# Substitutions in a minibinder against an OLD protein-like TOPRIM domain

The target was an OLD protein-like TOPRIM domain-containing protein, possibly just one domain of it, and the binder was an 83-residue helical minibinder.

Target sequence: MAEMRAFRDAVSGWATGGPEGPASDLAVRLGVRTAVLLEGLSDLAAVEALAARRGRDLAAEGVCVVPMGGAMSVGRYAGLLGPPGLGLRLTGLCDEGEQRFYDRGLKRARAPRRGFFVCVTDLEDELIRALGTARVEEILRAEGDFRSWQTFMRQPAHHGRPRQQQLRRFLGTKRGRKIRYGRLLVEALDPEQVPAPLDDLLASL

Starting binder sequence: GPEDFTPADRAFLLQLKELFLRAQREGMSDEEVDRRAAALARAYFADNGNDEVLDLALTFWLEFAAIQAGDEFYRRMDDYIYA

A model of the two together, with the target as the first chain:
């Protein structure tokens, strides 16, 4: 929804030193009650794709998905959006190796730790594991990315790594590809394949 | 306090400063800086557990992301690095 994008932009402006007012006004006007804090745009694409597949209109439910731009920003966003700030309910995803950043950032923000679900390695890796490498390669063919993938695979720097890691790296070589595949990988999942942290996140909303 | 920081604590803060300087010189995106800063912090925490240093790193990251870092910002980092 275009107005939820306006809220995200107002929050980003506030988080980078701008005024609170625009974000506060939009939160009230749009009925925002919950913020889903995500590291980046590929995570946002994945969450929204799963919500859409399940017939959920998160904006109508008062839920805004907020990409923070990185895990070290979680305390800042939690302080602005959570109980000490706008008072929104907070939830999100946390990469396995970043749990200490979330623990410290949320504690400093006086925000609850519950509701932040842990991805083993990260969300992209969760999705590739769930689909399997053969299925991801089929998606690469359907999207016209298979030749680029073959070129990537021929580079010696990538030899000797499990195919799953190679795929993860390939998808991350371009920001647009990473974001697009955040959606595409979720769309390709069978319902029983949805990774637990993503499923738990949606169930918590 | 800062006078009690170990050489490893100070080395981590110096690495963070060097990342920020590189980021400004190369026009690195905020997402890329966050990713690299997180990697430095993970490496630091592999052998160290000083939460005061992590809190400080998070504070400097928030300031770097929120304002254009200049001489005053880096002087404040130096106060901790060389305390």
């Amino acid at each position: 929804m275009a107005e939820m994008r306006a809220f995200r932009d107002a929050v980003s402006g506030w988080a980078t030193g701008g005024p609170e007012g625009p974000a506060s006004d939009l939160a009230v006007r749009l009925g925002v009650r919950t913020a889903v804090l995500l590291e980046g745009l590929s995570d946002l694409a994945a969450v929204e794709a799963l919500a859409a597949r399940r017939g959920r209109d998160l904006a109508a439910e008062g839920v805004c998905v907020v990409p923070m731009g990185g895990a070290m920003s979680v305390g800042r966003y939690a302080g602005l959006l959570g109980p000490p700030g706008l008072g929104l309910r907070l939830t999100g995803l946390c990469d396995e190796g970043e749990q200490r950043f979330y623990d410290r950032g949320l504690k400093r923000a006086r925000a609850p730790r519950r509701g932040f679900f842990v991805c083993v390695t990260d969300l992209e890796d969760e999705l590739i594991r769930a689909l399997g490498t053969a299925r991801v390669e089929e998606i690469l063919r359907a999207e016209g990315d298979f030749r680029s993938w073959q070129t990537f695979m021929r580079q010696p720097a990538h030899h000797g790594r499990p195919r799953q890691q190679q795929l993860r790296r390939f998808l991350g070589t371009k920001r647009g590809r990473k974001i697009r595949y955040g959606r595409l990988l979720v769309e390709a999942l069978d319902p029983e394949q949805v990774p637990a942290p993503l499923d738990d996140l949606l169930a918590s909303l | 306090g800062p006078e009690d920081f170990t050489p490893a604590d100070r080395a981590f803060l110096l690495q963070l400063k060097e990342l920020f300087l590189r980021a400004q010189r190369e026009g690195m995106s905020d997402e890329e800086v966050d990713r690299r800063a997180a990697a430095l912090a993970r490496a630091y925490f592999a052998d160290n557990g000083n939460d005061e240093v992590l809190d400080l790193a998070l504070t400097f990251w928030l300031e770097f992301a929120a304002i254009q870092a200049g001489d005053e910002f880096y002087r404040r980092m130096d106060d901790y690095i060389y305390a």

The site was largely helical. It included the target segment from G69 to S73, the hydrophobic side chains of M72 and F101, the acidic E98, and the arginines R76, R100, R104, R108 and R175. The binder faced it with helices 2 and 3.

All structures and effects were computed rather than measured, with each effect taken from a comparison of modelled interfaces. Every trial was built on, and judged against, the best design so far, called the parent sequence.

Trial 1. L54D/W61I changed helix 3, where L54 lay against target R100, F101 and R104, and W61 touched target M72 and hydrogen-bonded to target S73. The pair was predicted to be damaging. The variant could not be placed reliably on the target. Putting a charge beside target F101 may have been costly, but neither substitution was tested alone.

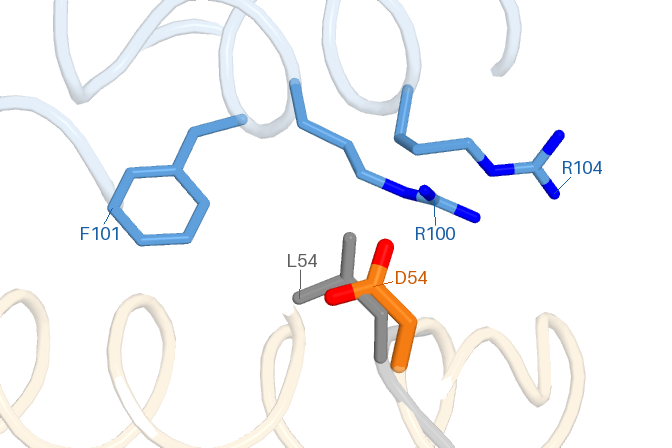
Binder L54D near target R100, F101 and R104, with the variant overlaid on the parent's pose, the old side chain gray, the new one orange and target residues blue. In every panel, a dashed line is a polar contact in that particular model; some don't hold up in repeat predictions, and the text doesn't count them.

Trial 2. D34N removed the charge from a helix 2 aspartate that touched target G70 and M72 and hydrogen-bonded to the backbone of target A71 and M72. This was predicted to destabilize the complex, and no dependable binding mode emerged. A carboxylate accepts hydrogen bonds from neighboring backbone NH groups especially well, and the starting interface probably relied on that.

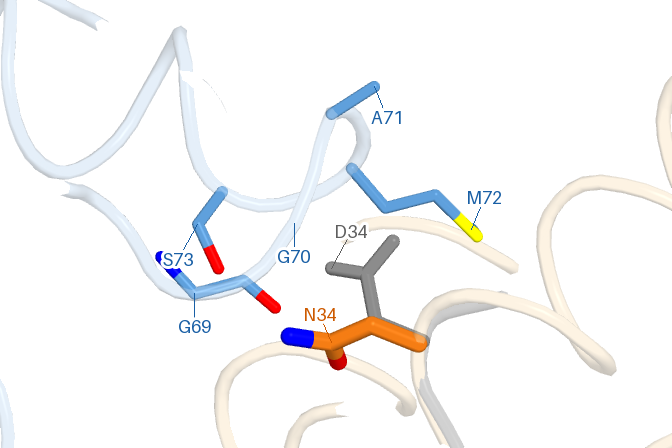
Binder D34N, overlaid on the parent's pose, beside target G69 to S73.

Trial 3. D51W/W61Y replaced D51 in helix 3, which formed a salt bridge with target R100 and touched target R104, along with the tryptophan beside target M72 and S73. The prediction was a less stable complex. The binder's position was uncertain, so loss of the salt bridge was only a plausible cause.

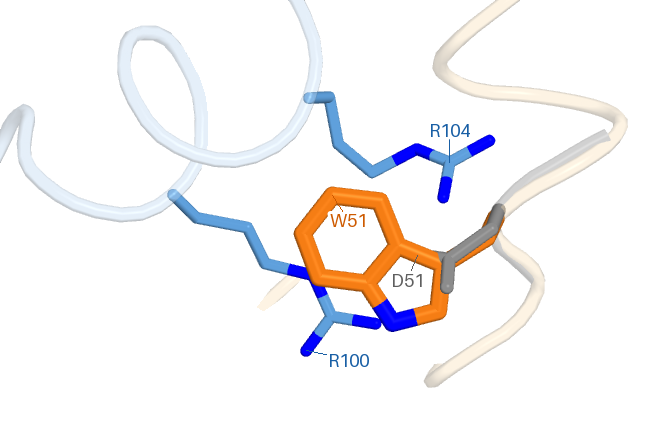
Binder D51W, overlaid on the parent's pose, with target R100 and R104.

Trial 4. D34N/W61H altered both side chains that hydrogen-bonded to the target stretch from A71 to S73. Together they were predicted to be damaging, and the model settled on no reliable arrangement. D34N alone had behaved similarly, which left the histidine's effect unknown.

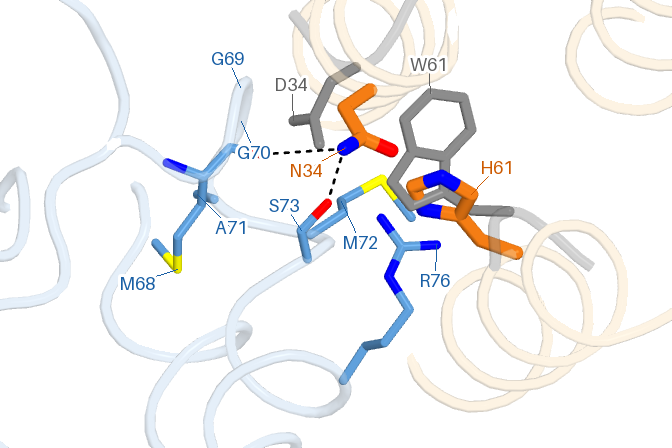
Binder D34N/W61H with target M68 to S73 and R76.

Trial 5. A38W/R42L changed helix 2, where A38 rested on target F101, and R42 touched target G97 and formed a salt bridge with target E98. The combination was predicted to destabilize the complex. No trustworthy contacts were available, although crowding by tryptophan and loss of the charge pair could each have contributed.

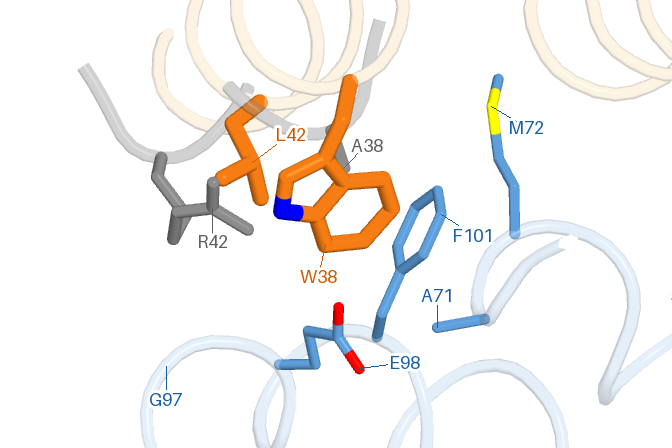
Binder A38W/R42L with target M72, G97, E98 and F101.

Trial 6. D34K/D55I reversed the charge facing the backbone of target A71 and M72. It also replaced D55 in helix 3, which made a salt bridge to target R104 and a backbone hydrogen bond to target R108. The predicted effect was damaging, with no well-defined placement. Exchanging two acids for a base and a hydrophobe probably suited this arginine-rich surface poorly.

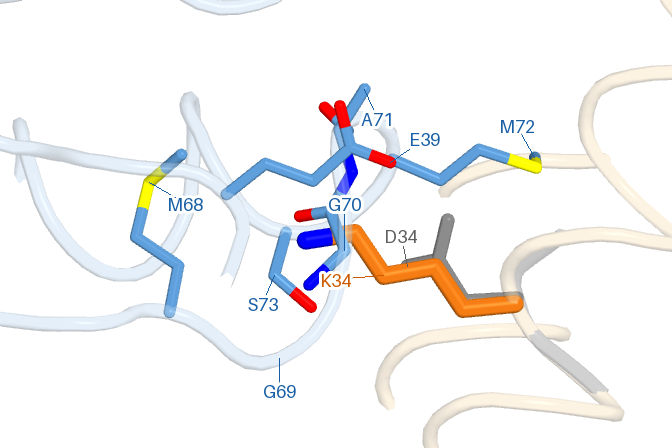
Binder D34K, overlaid on the parent's pose, near target E39 and M68 to S73.

Trial 7. T59E/I67R replaced a helix 3 threonine that hydrogen-bonded to target R108 and a loop isoleucine with no consistent target contact. The pair was predicted to be advantageous and entered the parent sequence. E59 formed a salt bridge with target R108, and R67 reached target T16. Binder W61 gained a hydrogen bond to the backbone of target M72, while the backbone of binder G49 lost its bond to target R100. Either substitution, or both, could have supplied the benefit.

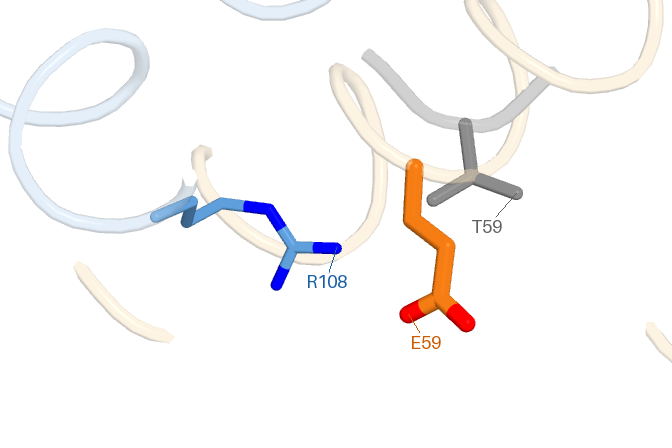
Binder T59E beside target R108.

Trial 8. F45W/D55Y enlarged F45 in helix 2, which lay against target R100, and replaced the aspartate paired with target R104. The substitutions were predicted to be tolerated, with no clear gain, so the parent sequence was retained. The binder sat differently, however: W45 made no lasting contact, while Y55 touched target E98 and hydrogen-bonded to the backbone of target T121. The result therefore said little about how these residues would fit the original arrangement.

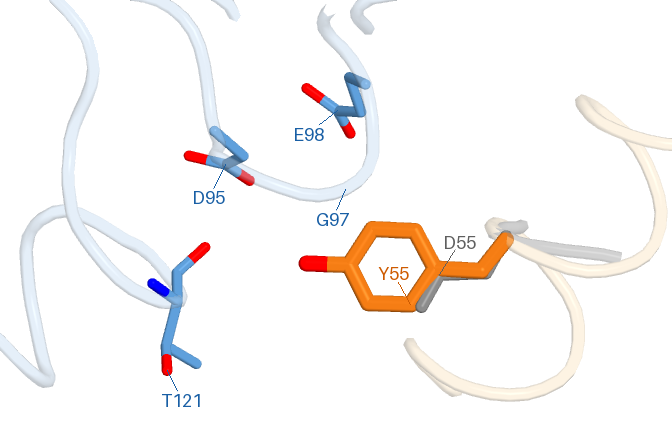
Binder D55Y, with the parent overlaid on the variant's pose, near target D95, G97, E98 and T121.

Trial 9. D34L/W61L put leucines at two positions that touched target M72. In this parent, D34 hydrogen-bonded to the target backbone from A71 to S73, W61 to the backbone of target M72, and both to the side chain of target S73. The variant was predicted to be severely damaging and could not be positioned with confidence. Leucine side chains cannot make these bonds, and trial 2 suggested that losing D34 was at least partly responsible.

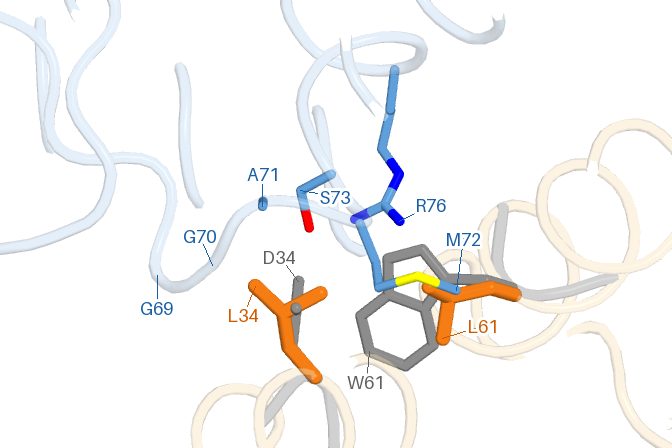
Binder D34L/W61L, overlaid on the parent's pose, with target G69 to S73 and R76.

Trial 10. F45L/W61F shrank the residue against target R100 and the one hydrogen-bonded to target M72 and S73. This was predicted to stabilize the complex, and both substitutions were carried forward. L45 touched target F101 as well as R100, and F61 stayed against target M72 without hydrogen bonds. Binder G49 recovered its bond to target R100, while binder L58 lost contact with target R104. The tryptophan's hydrogen bonds were apparently dispensable here. Better hydrophobic fit may have explained the gain, though it could not be assigned to either position.

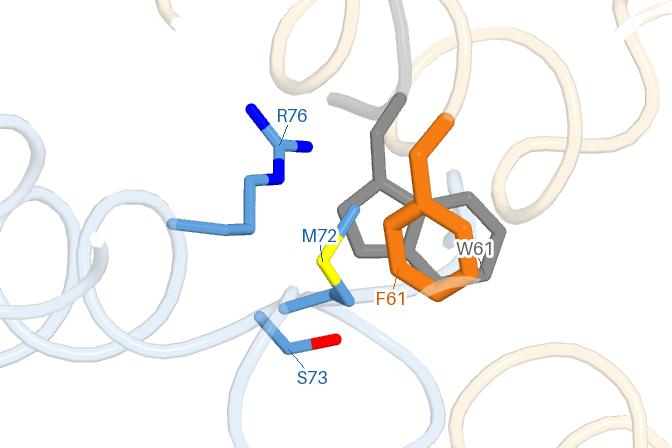
Binder W61F with target M72, S73 and R76.

Trial 11. A38V added two methyl groups to the alanine lying against target M72 and F101. The substitution was predicted to be damaging. Valine kept both neighbors and also touched target E98, so lost contacts were not the explanation. Its branched side chain may have crowded a tight space, and valine also favors helices less than alanine does.

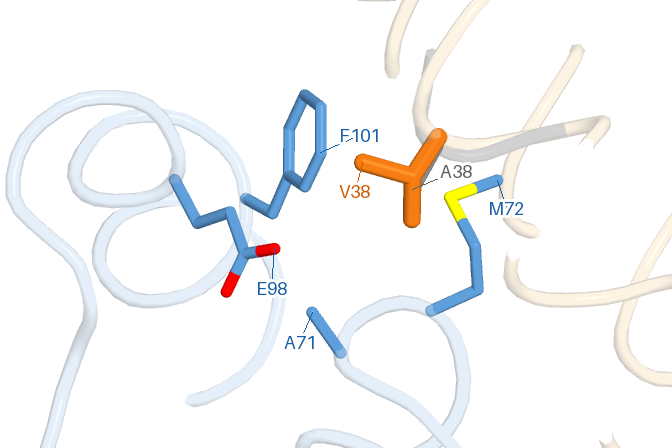
Binder A38V among target A71, M72, E98 and F101.

Trial 12. E31H/A38W changed the same alanine together with E31 in helix 2, which touched target G69 and formed a salt bridge with target R175. A large destabilization was predicted. H31 hydrogen-bonded to the backbone of target G69 but made no salt bridge, and W38 spread over target M72, G97, E98 and F101. Nearby packing shifted, with binder R42 leaving target G97 and binder L54 leaving target R104. Excess bulk at position 38 would agree with trials 5 and 11, but the lost charge pair may also have mattered.

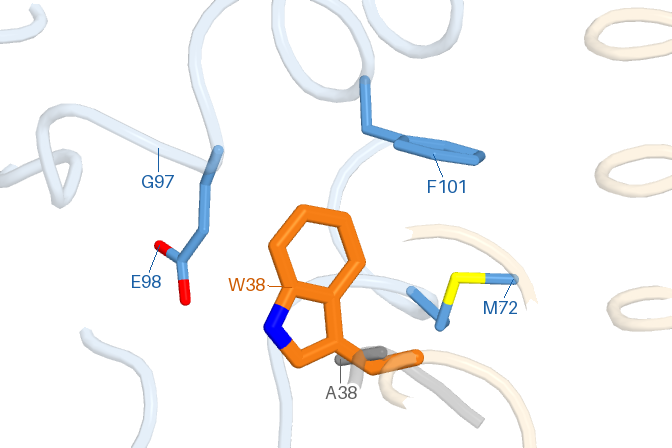
Binder A38W among target M72, G97, E98 and F101.

Trial 13. L62D placed an acid in helix 3, where leucine had rested against target R76. It was predicted to be strongly advantageous and joined the parent sequence. D62 kept that contact and formed salt bridges with target R76 and R108. Elsewhere, binder L58 and R67 regained contact with target R104 and T16, respectively, while binder R42 and L54 lost target G97 and F101. The likely reason for the gain was charge complementarity, since a carboxylate could engage two arginines where leucine had offered only packing.

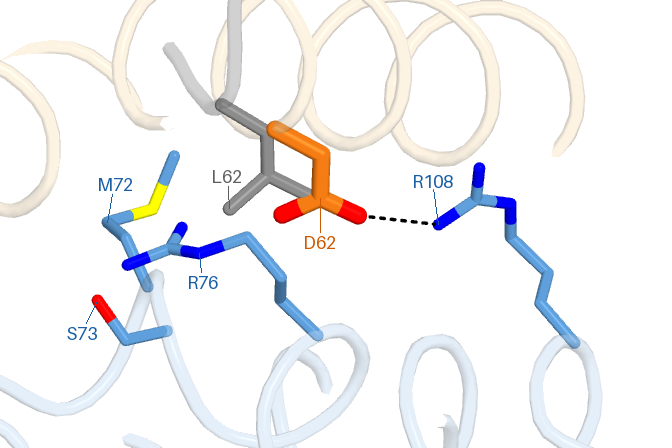
Binder L62D with target M72, S73, R76 and R108.

Trial 14. D51W replaced an aspartate that by now formed salt bridges with target R100 and R104. The substitution was predicted to destabilize the complex. Tryptophan lay against both arginines, but the salt bridges disappeared, as did the bond from binder G49 to target R100. This single change suggested that charge mattered more here than contact area, consistent with trial 3.

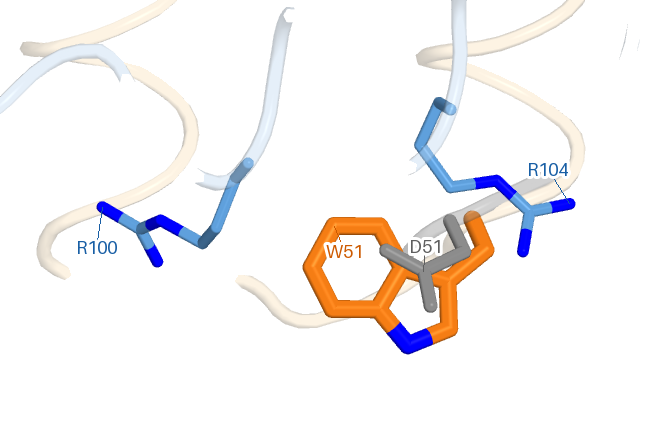
Binder D51W beside target R100 and R104.

Trial 15. D34N/F61L changed the aspartate nestled against target G69 to S73 and the phenylalanine touching target M72 and S73. The pair was predicted to be tolerated, about level with the parent sequence, and was not adopted. N34 kept hydrogen bonds to the target's M72 backbone and S73 side chain but lost those to the A71 and S73 backbone. L61 still touched target M72, while binder D62 lost its salt bridge to target R76. The contacts did not explain the contrast with trial 2, although the accumulated substitutions, or L61 itself, may have cushioned the change.

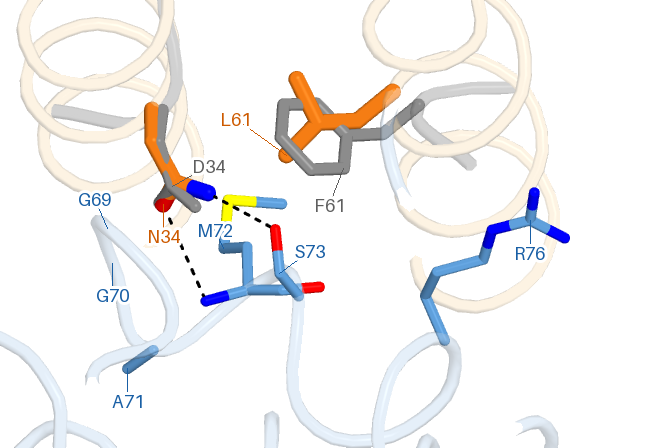
Binder D34N/F61L with target G69 to S73 and R76.

The best design came from trial 13. It carried F45L/T59E/W61F/L62D/I67R, had a confidently modelled interface, and was predicted to form a far more stable complex than the starting binder.

Final binder sequence: GPEDFTPADRAFLLQLKELFLRAQREGMSDEEVDRRAAALARAYLADNGNDEVLDLALEFFDEFAARQAGDEFYRRMDDYIYA

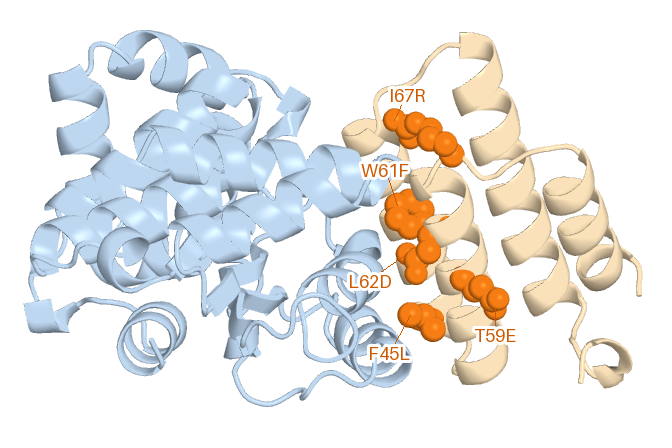
The whole final complex, with the target pale blue, the binder pale orange and the side chains that differ from the start as orange spheres.

The predictions favored acidic binder residues facing the target's arginines: E31 with R175, D51 with R100 and R104, D55 with R104, and D62 with R76 and R108. Single substitutions supported this most directly at positions 51 and 62. Binder E59 was retained, but its salt bridge was absent from the final interface. Binder R42 supplied the opposite charge for target E98, and aspartate was the favored residue at binder position 34 for hydrogen bonding to the target backbone from A71 to S73.

Over target M72 and F101, the favored binder surface was compact and hydrophobic, with alanines at 37, 38 and 41, leucines at 45 and 58, and phenylalanine at 61. Binder L54 lay alongside, against target R100 and R104. The predictions argued against enlarging binder A38 or trading binder D51 for an aromatic ring. Less directly, through paired substitutions, they also disfavored leucine or lysine at position 34 and an acid at position 54.